Side-chain substitutions in a minibinder against a DUF493 protein

The starting design is a 69-residue minibinder with three helices, modelled against a DUF493 domain-containing protein from an unclassified Candidatus Margulisiibacteriota bacterium. All structures here are computed, and every gain or loss in binding is a prediction, with nothing measured.

Target sequence: MNNEWINLKPNNMDIFIDSKVQYPVTFELKVIIEAIKPEQENLGLLVEIFDGLRVSYSKVSTNASKTGKYVSFSVKVTIVSKEIFDRLYEEIGKIPHVKAAI

Starting binder sequence: SSSFKIAMLEFLEELIEFLKENGYSDLLIFIVVYFFIFVAQKGDDDNDDYDDDLLEHIYETIIEELRKQ

This is the structural model for those sequences.
């Protein structure tokens, strides 16, 4: 009874998604961060991650939430492998006050 | 907590089917799924971070990206 739904969780979605993505891939990455630190500091953290992983990036823009409590950073990125894709999202998750990466 | 996870998985499956039926690319579907998992992992630590402003901003951000397809 306990954890039976976990054992029945289909792994097919992960396998399906991985097999469908052809690298290199270019898309507009969106990172939503709580507006506690200056916008330029949060952007610097993102750029530091891109540089460390050798992720090509351009076309940086920002949008504030309705109340201004959150800011989304939109960055056009090119990712050359699944390993880099996974590491990119892992490193973004370490940014203080990050809420989402789309 | 287990009912929350079941509800999120059911919503995610419906969202994936909707995206596939409307011809959205596999890359966009992958990004949405990865985001959903990312949000679910954050929610386990502290659920005070899911105010209405954040959820609306996330929703609008996803919808804007879908409209570009």

The binder's first helix touches the target's N-terminal region. Its second helix lays mostly hydrophobic side chains against target helix residues Ile17, Phe85 and Tyr89 and strand residues Phe27, Ala100 and Ile102. The third helix crosses the target's strands, and the stretch around its start makes polar contacts with the target segment from Ser65 to Tyr70. Each variant is built on the parent, meaning the best design so far, and is compared with it.

With lysine in place of His57, in the binder's third helix, the variant scores below the parent. The histidine rests against target Ile32, Asn63, Ser65 and Ser72 and hydrogen-bonds to Ser72, whereas the lysine variant cannot be placed reliably. A compact ring that both packs and hydrogen-bonds probably suits this site better than a flexible charged chain.

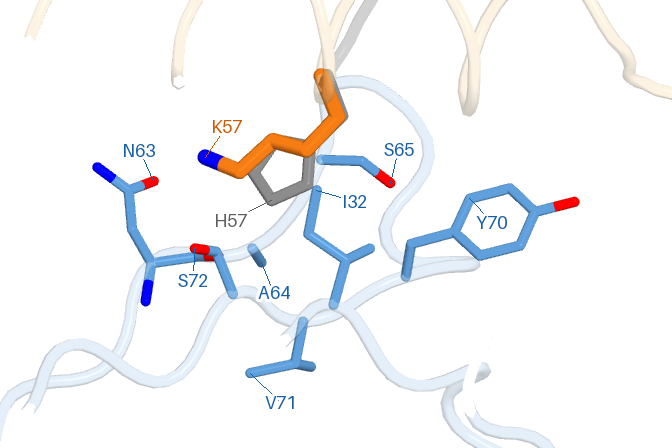
Lysine (new, orange) in place of binder His57 (old, gray), with target residues in blue, including Ile32, Asn63, Ser65 and Ser72. Each close-up shows one of several predicted models, with close polar atoms joined by dashes; only those that persist from model to model count as bonds in the text.

Leucine in place of binder Phe35, histidine in place of Asp49 and proline in place of Asp51 together leave predicted binding greatly reduced. In the parent, Phe35 lies on target Ala100 and Ile102, and Asp49 only grazes the target. Asp51, in the loop before the third helix, forms a salt bridge with target Lys69 and a hydrogen bond to Tyr70. The variant's placement is uncertain, and no single substitution can be blamed.

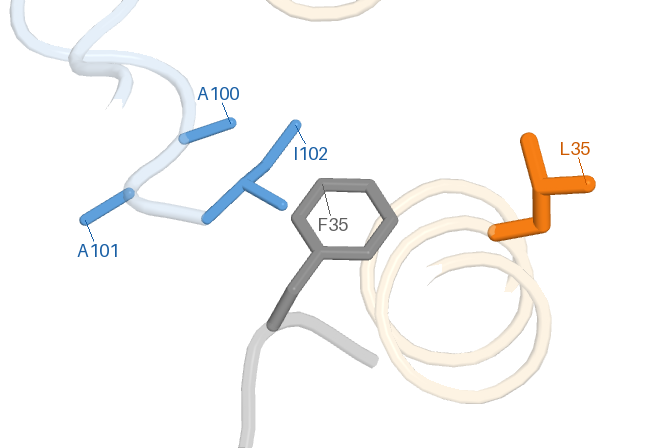
Leucine in place of binder Phe35 near target Ala100, Ala101 and Ile102, with the variant overlaid on the parent's pose.

A variant with leucine in place of Ile31, asparagine in place of Asp51 and arginine in place of Lys68 comes out far behind in the prediction. Binder Ile31 normally packs against target Phe27 and Ile102, while binder Lys68 pairs with target Glu28. The substitutions look conservative, but asparagine removes the charge that faces target Lys69. That is one possible cause, since the model finds no dependable pose and three positions have changed.

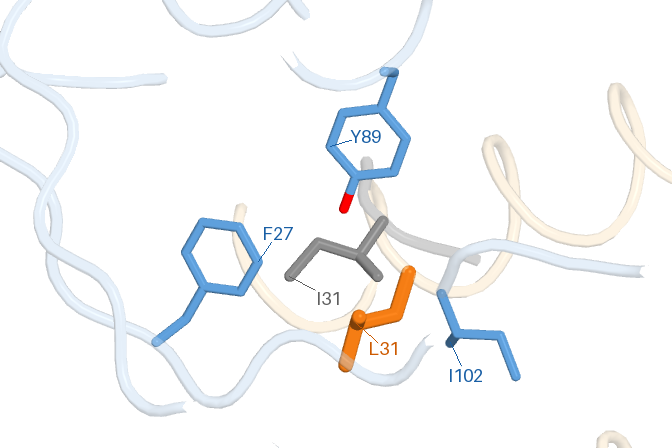
Leucine in place of binder Ile31 near target Phe27, Tyr89 and Ile102, with the variant overlaid on the parent's pose.

For asparagine in place of binder Asp53, the predicted effect is negative. At the start of the third helix, the aspartate hydrogen-bonds to target Ser65 and Thr67 and to the backbone of Lys66 and Thr67. The variant has no well-defined position on the target. Asparagine is nearly the same size, so this loop probably favors a charged carboxylate, whose two oxygens both accept hydrogen bonds.

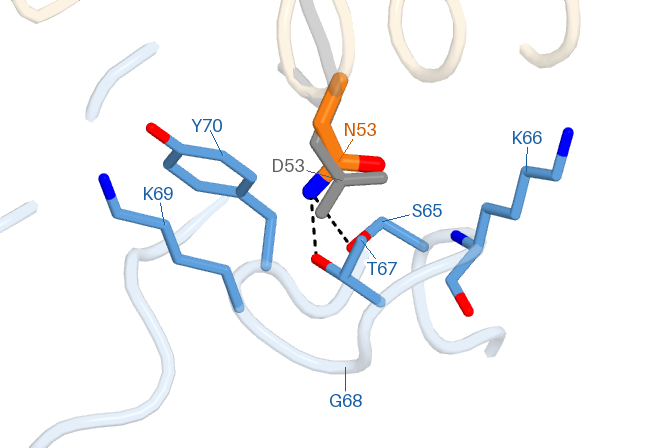
Asparagine in place of binder Asp53, beside the target segment from Ser65 to Tyr70.

Alanine in place of binder Asp51 makes the design much less likely to bind, by the model. A methyl group can neither pair with target Lys69 nor hydrogen-bond to Tyr70, and no trustworthy pose emerges. This substitution stands alone, so it shows that Asp51 matters. It also suggests that losing this aspartate could account for both earlier triple variants.

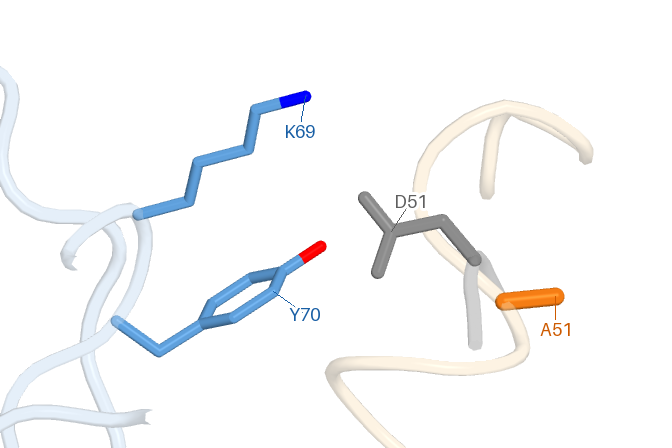
Alanine in place of binder Asp51, next to target Lys69 and Tyr70.

Lysine in place of Ile31, in the binder's second helix, comes out ahead in the prediction. The isoleucine packs against target Phe27 and Ile102. The lysine keeps the Phe27 contact and adds a hydrogen bond to the backbone of target Glu28, while binder Phe30, Ile37 and Phe38 pick up further packing. The site seems to reward a long carbon chain ending in a hydrogen-bond donor. This variant becomes the parent.

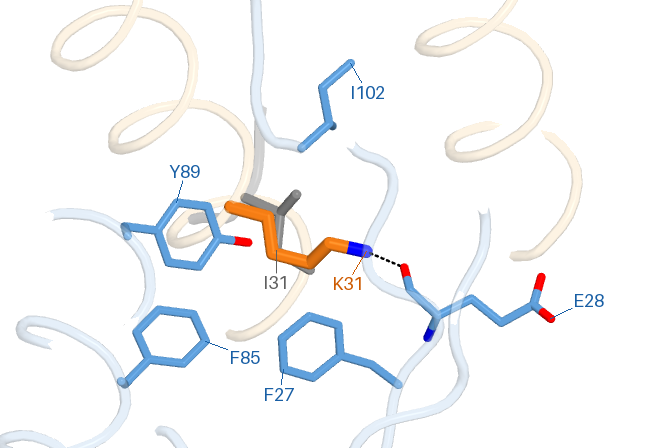
Lysine in place of binder Ile31, among target Phe27, Glu28, Phe85, Tyr89 and Ile102.

With tyrosine in place of binder Phe38, predicted binding is reduced. The phenylalanine, in the second helix, contacts target Ile92, Gly93 and the run from Val98 to Ala101. Tyrosine touches only Gly93, and binder Lys42 loses a hydrogen bond to the backbone of target Ile95. The added hydroxyl may be hard to accommodate in this largely nonpolar spot.

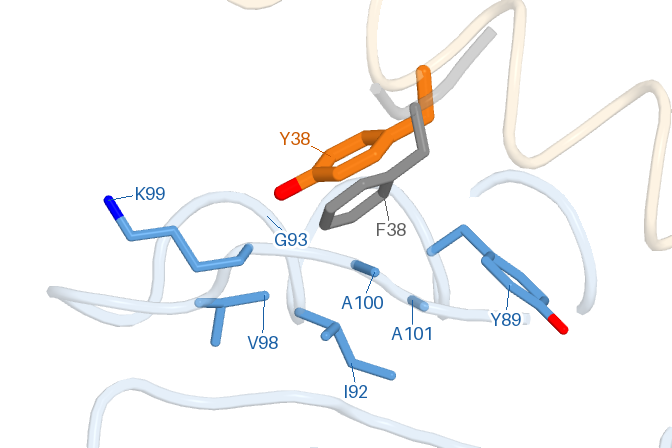
Tyrosine in place of binder Phe38, near target Ile92, Gly93 and Val98 to Ala101.

Combining methionine in place of Lys42, glycine in place of Asp48 and phenylalanine in place of Leu54 gives a variant that scores far below the parent. Binder Lys42 hydrogen-bonds to the backbone of target Gly93, Ile95, Pro96 and Val98, and binder Asp48 forms a salt bridge with target Lys99. Neither replacement keeps a lasting contact. Phe54 retains the leucine's packing on target Tyr70 and Lys99 and adds Ile32. The lost polar links are a plausible cause, though the three effects cannot be separated.

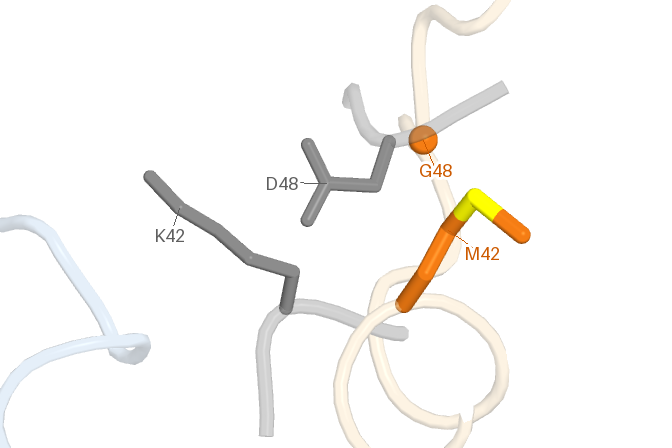
Methionine in place of binder Lys42 and glycine in place of Asp48, with the parent overlaid on the new pose and no target residue near enough to draw.

Glutamate in place of binder Lys31 falls behind in the prediction. It still packs against target Phe27, but a carboxylate cannot donate the hydrogen bond that lysine makes to the backbone of Glu28. Binder Tyr34 also loses its hydrogen bond to target Asp86. The comparison suggests that lysine's advantage comes from its positive, donating tip, rather than from polarity in general.

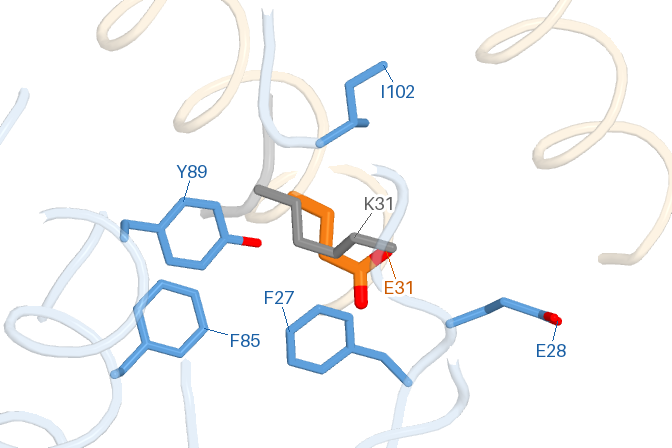
Glutamate in place of binder Lys31, near target Phe27, Glu28 and Ile102.

The predicted effect is strongly negative for methionine in place of Val33, histidine in place of Asp53 and arginine in place of Leu54. In the parent, binder Val33 touches target Ile17, Asp53 holds the target's Ser65 loop, and Leu54 lies on target Tyr70 and Lys99. The variant's pose is unresolved. Losing the carboxylate or bringing a positive charge near Lys99 could each contribute.

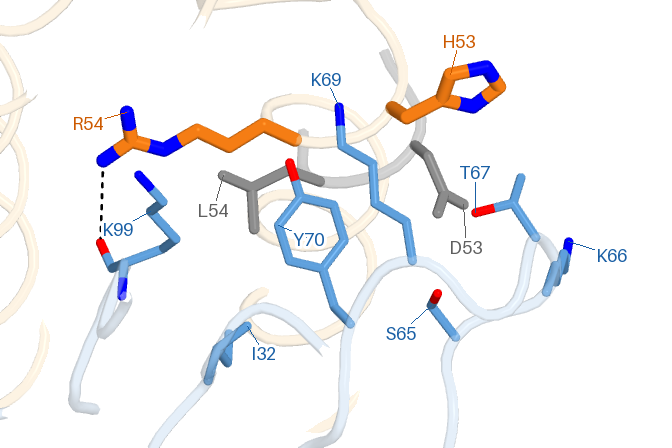
Histidine in place of binder Asp53 and arginine in place of Leu54, near target Ser65, Thr67, Tyr70 and Lys99.

Lysine in place of binder Val33 scores far above the parent. The valine, in the second helix, touches only target Ile17. Lysine packs against both Phe16 and Ile17 and hydrogen-bonds to the backbone of Phe16, and binder Phe36 and Ile37 gain contacts with the same target helix. As at position 31, the benefit probably comes from a chain that packs along its length and ends in a donor. The parent now carries Lys31 and Lys33.

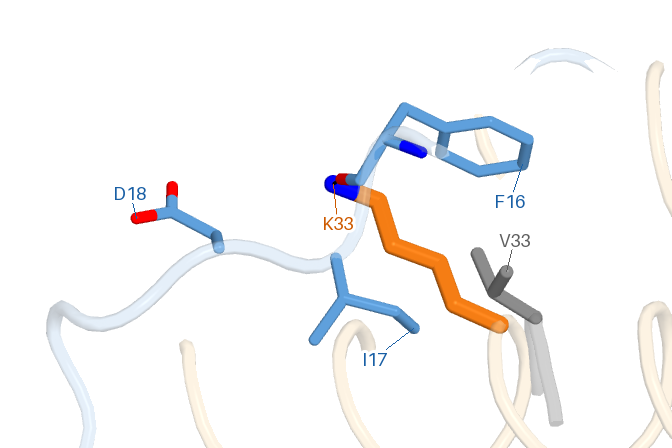
Lysine in place of binder Val33, beside target Phe16, Ile17 and Asp18.

Serine in place of binder Ile58 is less likely to bind, by the model. The isoleucine reaches from the third helix to target Ala100, whereas serine merely brushes target Ile32. A small polar side chain probably leaves this hydrophobic strand surface poorly covered.

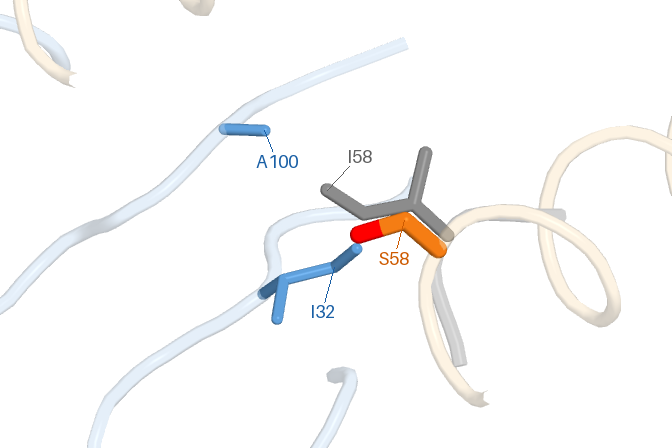
Serine in place of binder Ile58, near target Ile32 and Ala100.

With leucine in place of Ile6, in the binder's first helix, predicted binding is essentially unchanged. Neither side chain stays in contact with the target. Binder Glu13 gains a hydrogen bond to target Trp5, without evident benefit, and the parent is kept.

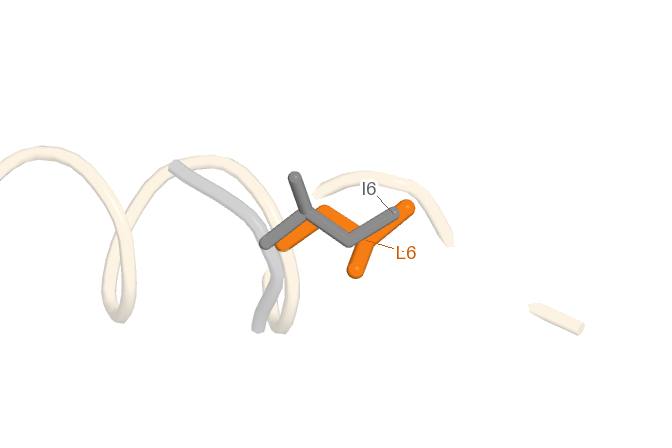
Leucine in place of binder Ile6, with no target residue near enough to draw.

Threonine in place of binder Glu65, in the third helix, scores below the parent. The glutamate sits near target Glu28, so removing it might be expected to relieve repulsion. Threonine, however, scarcely reaches target Lys30, which the glutamate pairs with in the starting design, and binder Lys33 loses its hold on target Phe16. The local contacts do not clearly explain the outcome.

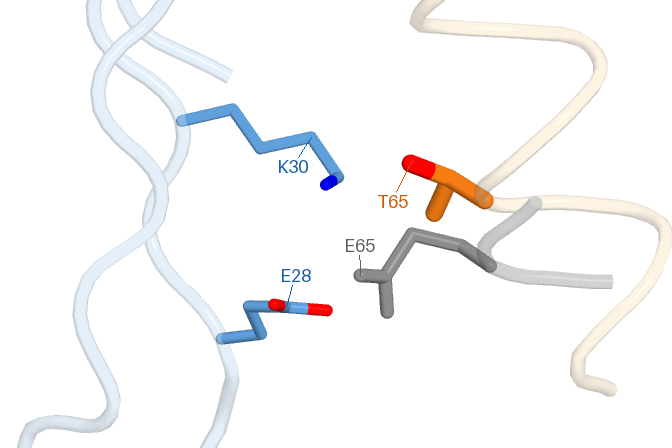
Threonine in place of binder Glu65, near target Glu28 and Lys30.

Glutamate in place of binder Asp53 comes out about level in the prediction. It keeps the aspartate's hydrogen bonds to target Ser65 and Thr67 and to the backbone of Lys66 and Thr67. Alongside the asparagine variant, this suggests that the carboxylate matters more than side-chain length. The parent retains aspartate.

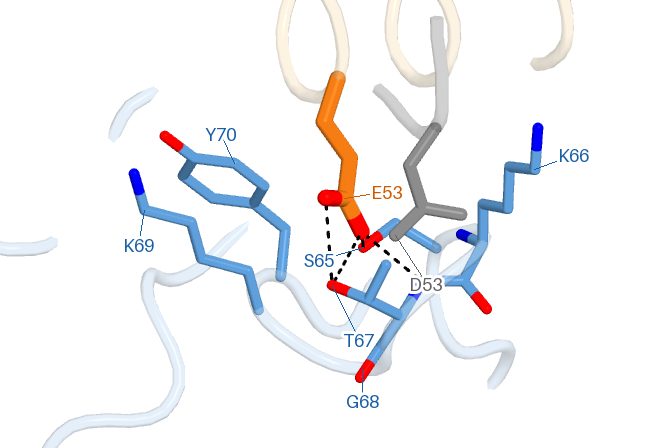
Glutamate in place of binder Asp53, beside target Ser65, Lys66, Thr67 and Tyr70.

For histidine in place of binder Lys68, the predicted effect is about neutral. The lysine, near the binder's C-terminus, forms a salt bridge with target Glu28 but also lies close to target Lys30. Histidine makes no persistent contact, so attraction and repulsion may be lost in similar measure. Lysine stays.

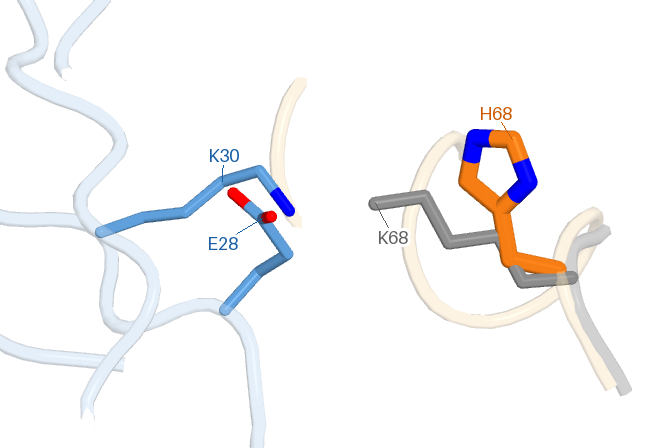
Histidine in place of binder Lys68, near target Glu28 and Lys30.

Valine in place of binder Ile37 scores about the same as the parent. The isoleucine packs against target Ile17 and the valine against neighboring Phe16. Either branched hydrophobic side chain seems adequate against this target helix, and the substitution is not carried forward.

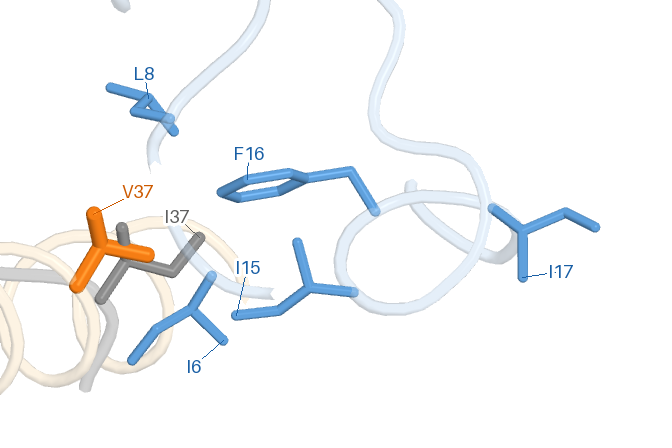
Valine in place of binder Ile37, near target Ile15, Phe16 and Ile17.

Histidine in place of binder Phe30 leaves predicted binding much as it is. The phenylalanine packs against target Ile17, Asp18, Val21 and Phe85. Histidine keeps the last two and hydrogen-bonds to target Ser19, perhaps offsetting the lost packing at this partly polar site. The parent is unchanged.

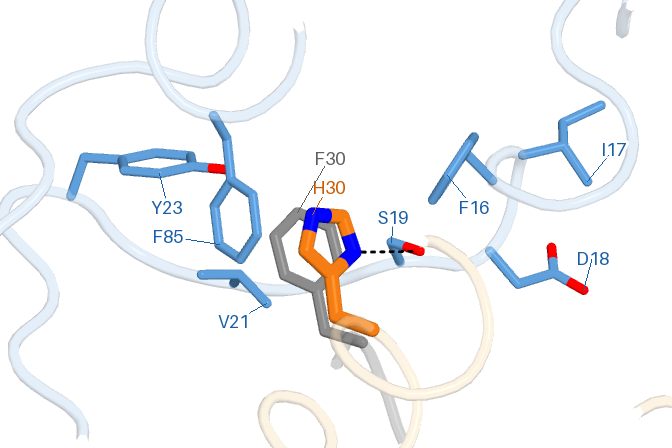
Histidine in place of binder Phe30, among target Ile17, Ser19, Val21 and Phe85.

With methionine in place of Phe30, leucine in place of Phe35 and isoleucine in place of Phe38, all in the binder's second helix, predicted binding is improved. Met30 packs against target Ile17, Ser19 and Phe85. Leu35 keeps target Ala100 and Ile102 but loses Ala101, and Ile38 retains only Gly93. Meanwhile, binder Leu27 reaches target Phe85, Lys31 reaches Ile102, and Lys42 adds a hydrogen bond to the backbone of Ile95. Smaller side chains may let the helix settle better, but none can be credited alone. Ile38 is left with the same lone contact as the earlier tyrosine, so lost packing is not necessarily decisive there. This variant becomes the parent.

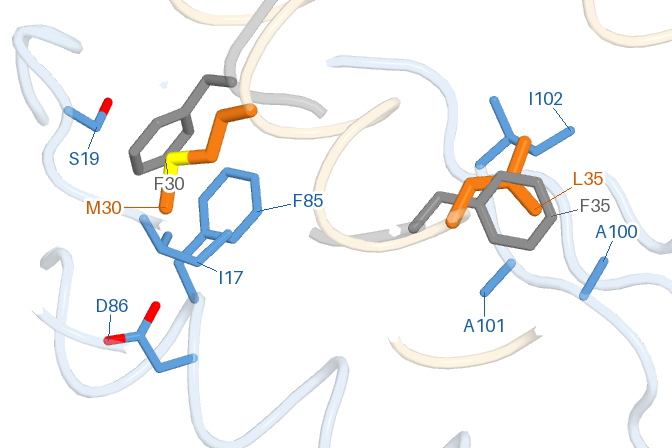
Methionine in place of binder Phe30 and leucine in place of Phe35, near target Ile17, Ser19, Phe85, Ala100 and Ile102.

The best design overall therefore carries Met30, Lys31, Lys33, Leu35 and Ile38. It comes out far ahead of the starting design in the prediction, and its interface is modelled with confidence.

Final binder sequence: SSSFKIAMLEFLEELIEFLKENGYSDLLIMKVKYLFIIVAQKGDDDNDDYDDDLLEHIYETIIEELRKQ

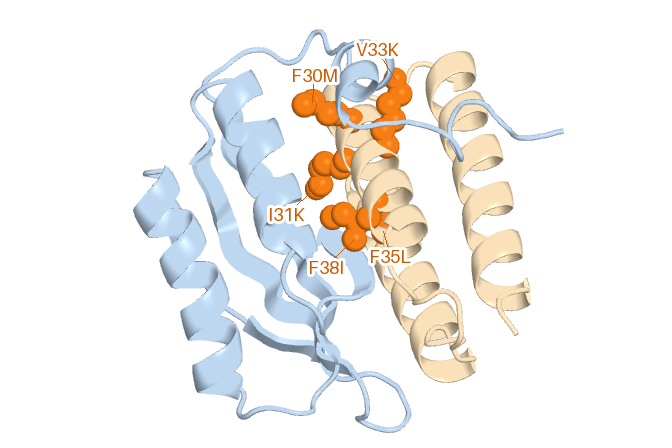
The whole final complex, with the target in pale blue, the binder in pale orange and the side chains that differ from the start as orange spheres.

Against this target, the predictions favor a largely hydrophobic second helix with well-placed hydrogen-bond donors. Lysines at binder positions 31 and 33 pack against the target while reaching its backbone at Glu28 and Phe16. Binder Tyr34 spans the target's helices and hydrogen-bonds to Asp86, and Lys42 engages the backbone from target Gly93 to Val98, although neither is tested alone. Positions 30, 35 and 38 need not be aromatic, since methionine, leucine and isoleucine do well together.

Around the third helix, the predictions favor aspartate at binder position 51 for target Lys69 and Tyr70, and either acidic residue at 53 for the Ser65 loop. They also favor keeping His57 against target Ser72, a hydrophobic side chain at 58 over Ala100, and glutamate at 65. Binder positions 6, 37 and 68 tolerate the substitutions tried. The changes to avoid, by the model, are removing the carboxylate at 51 or 53, or introducing glutamate at 31, tyrosine at 38, lysine at 57, serine at 58 or threonine at 65.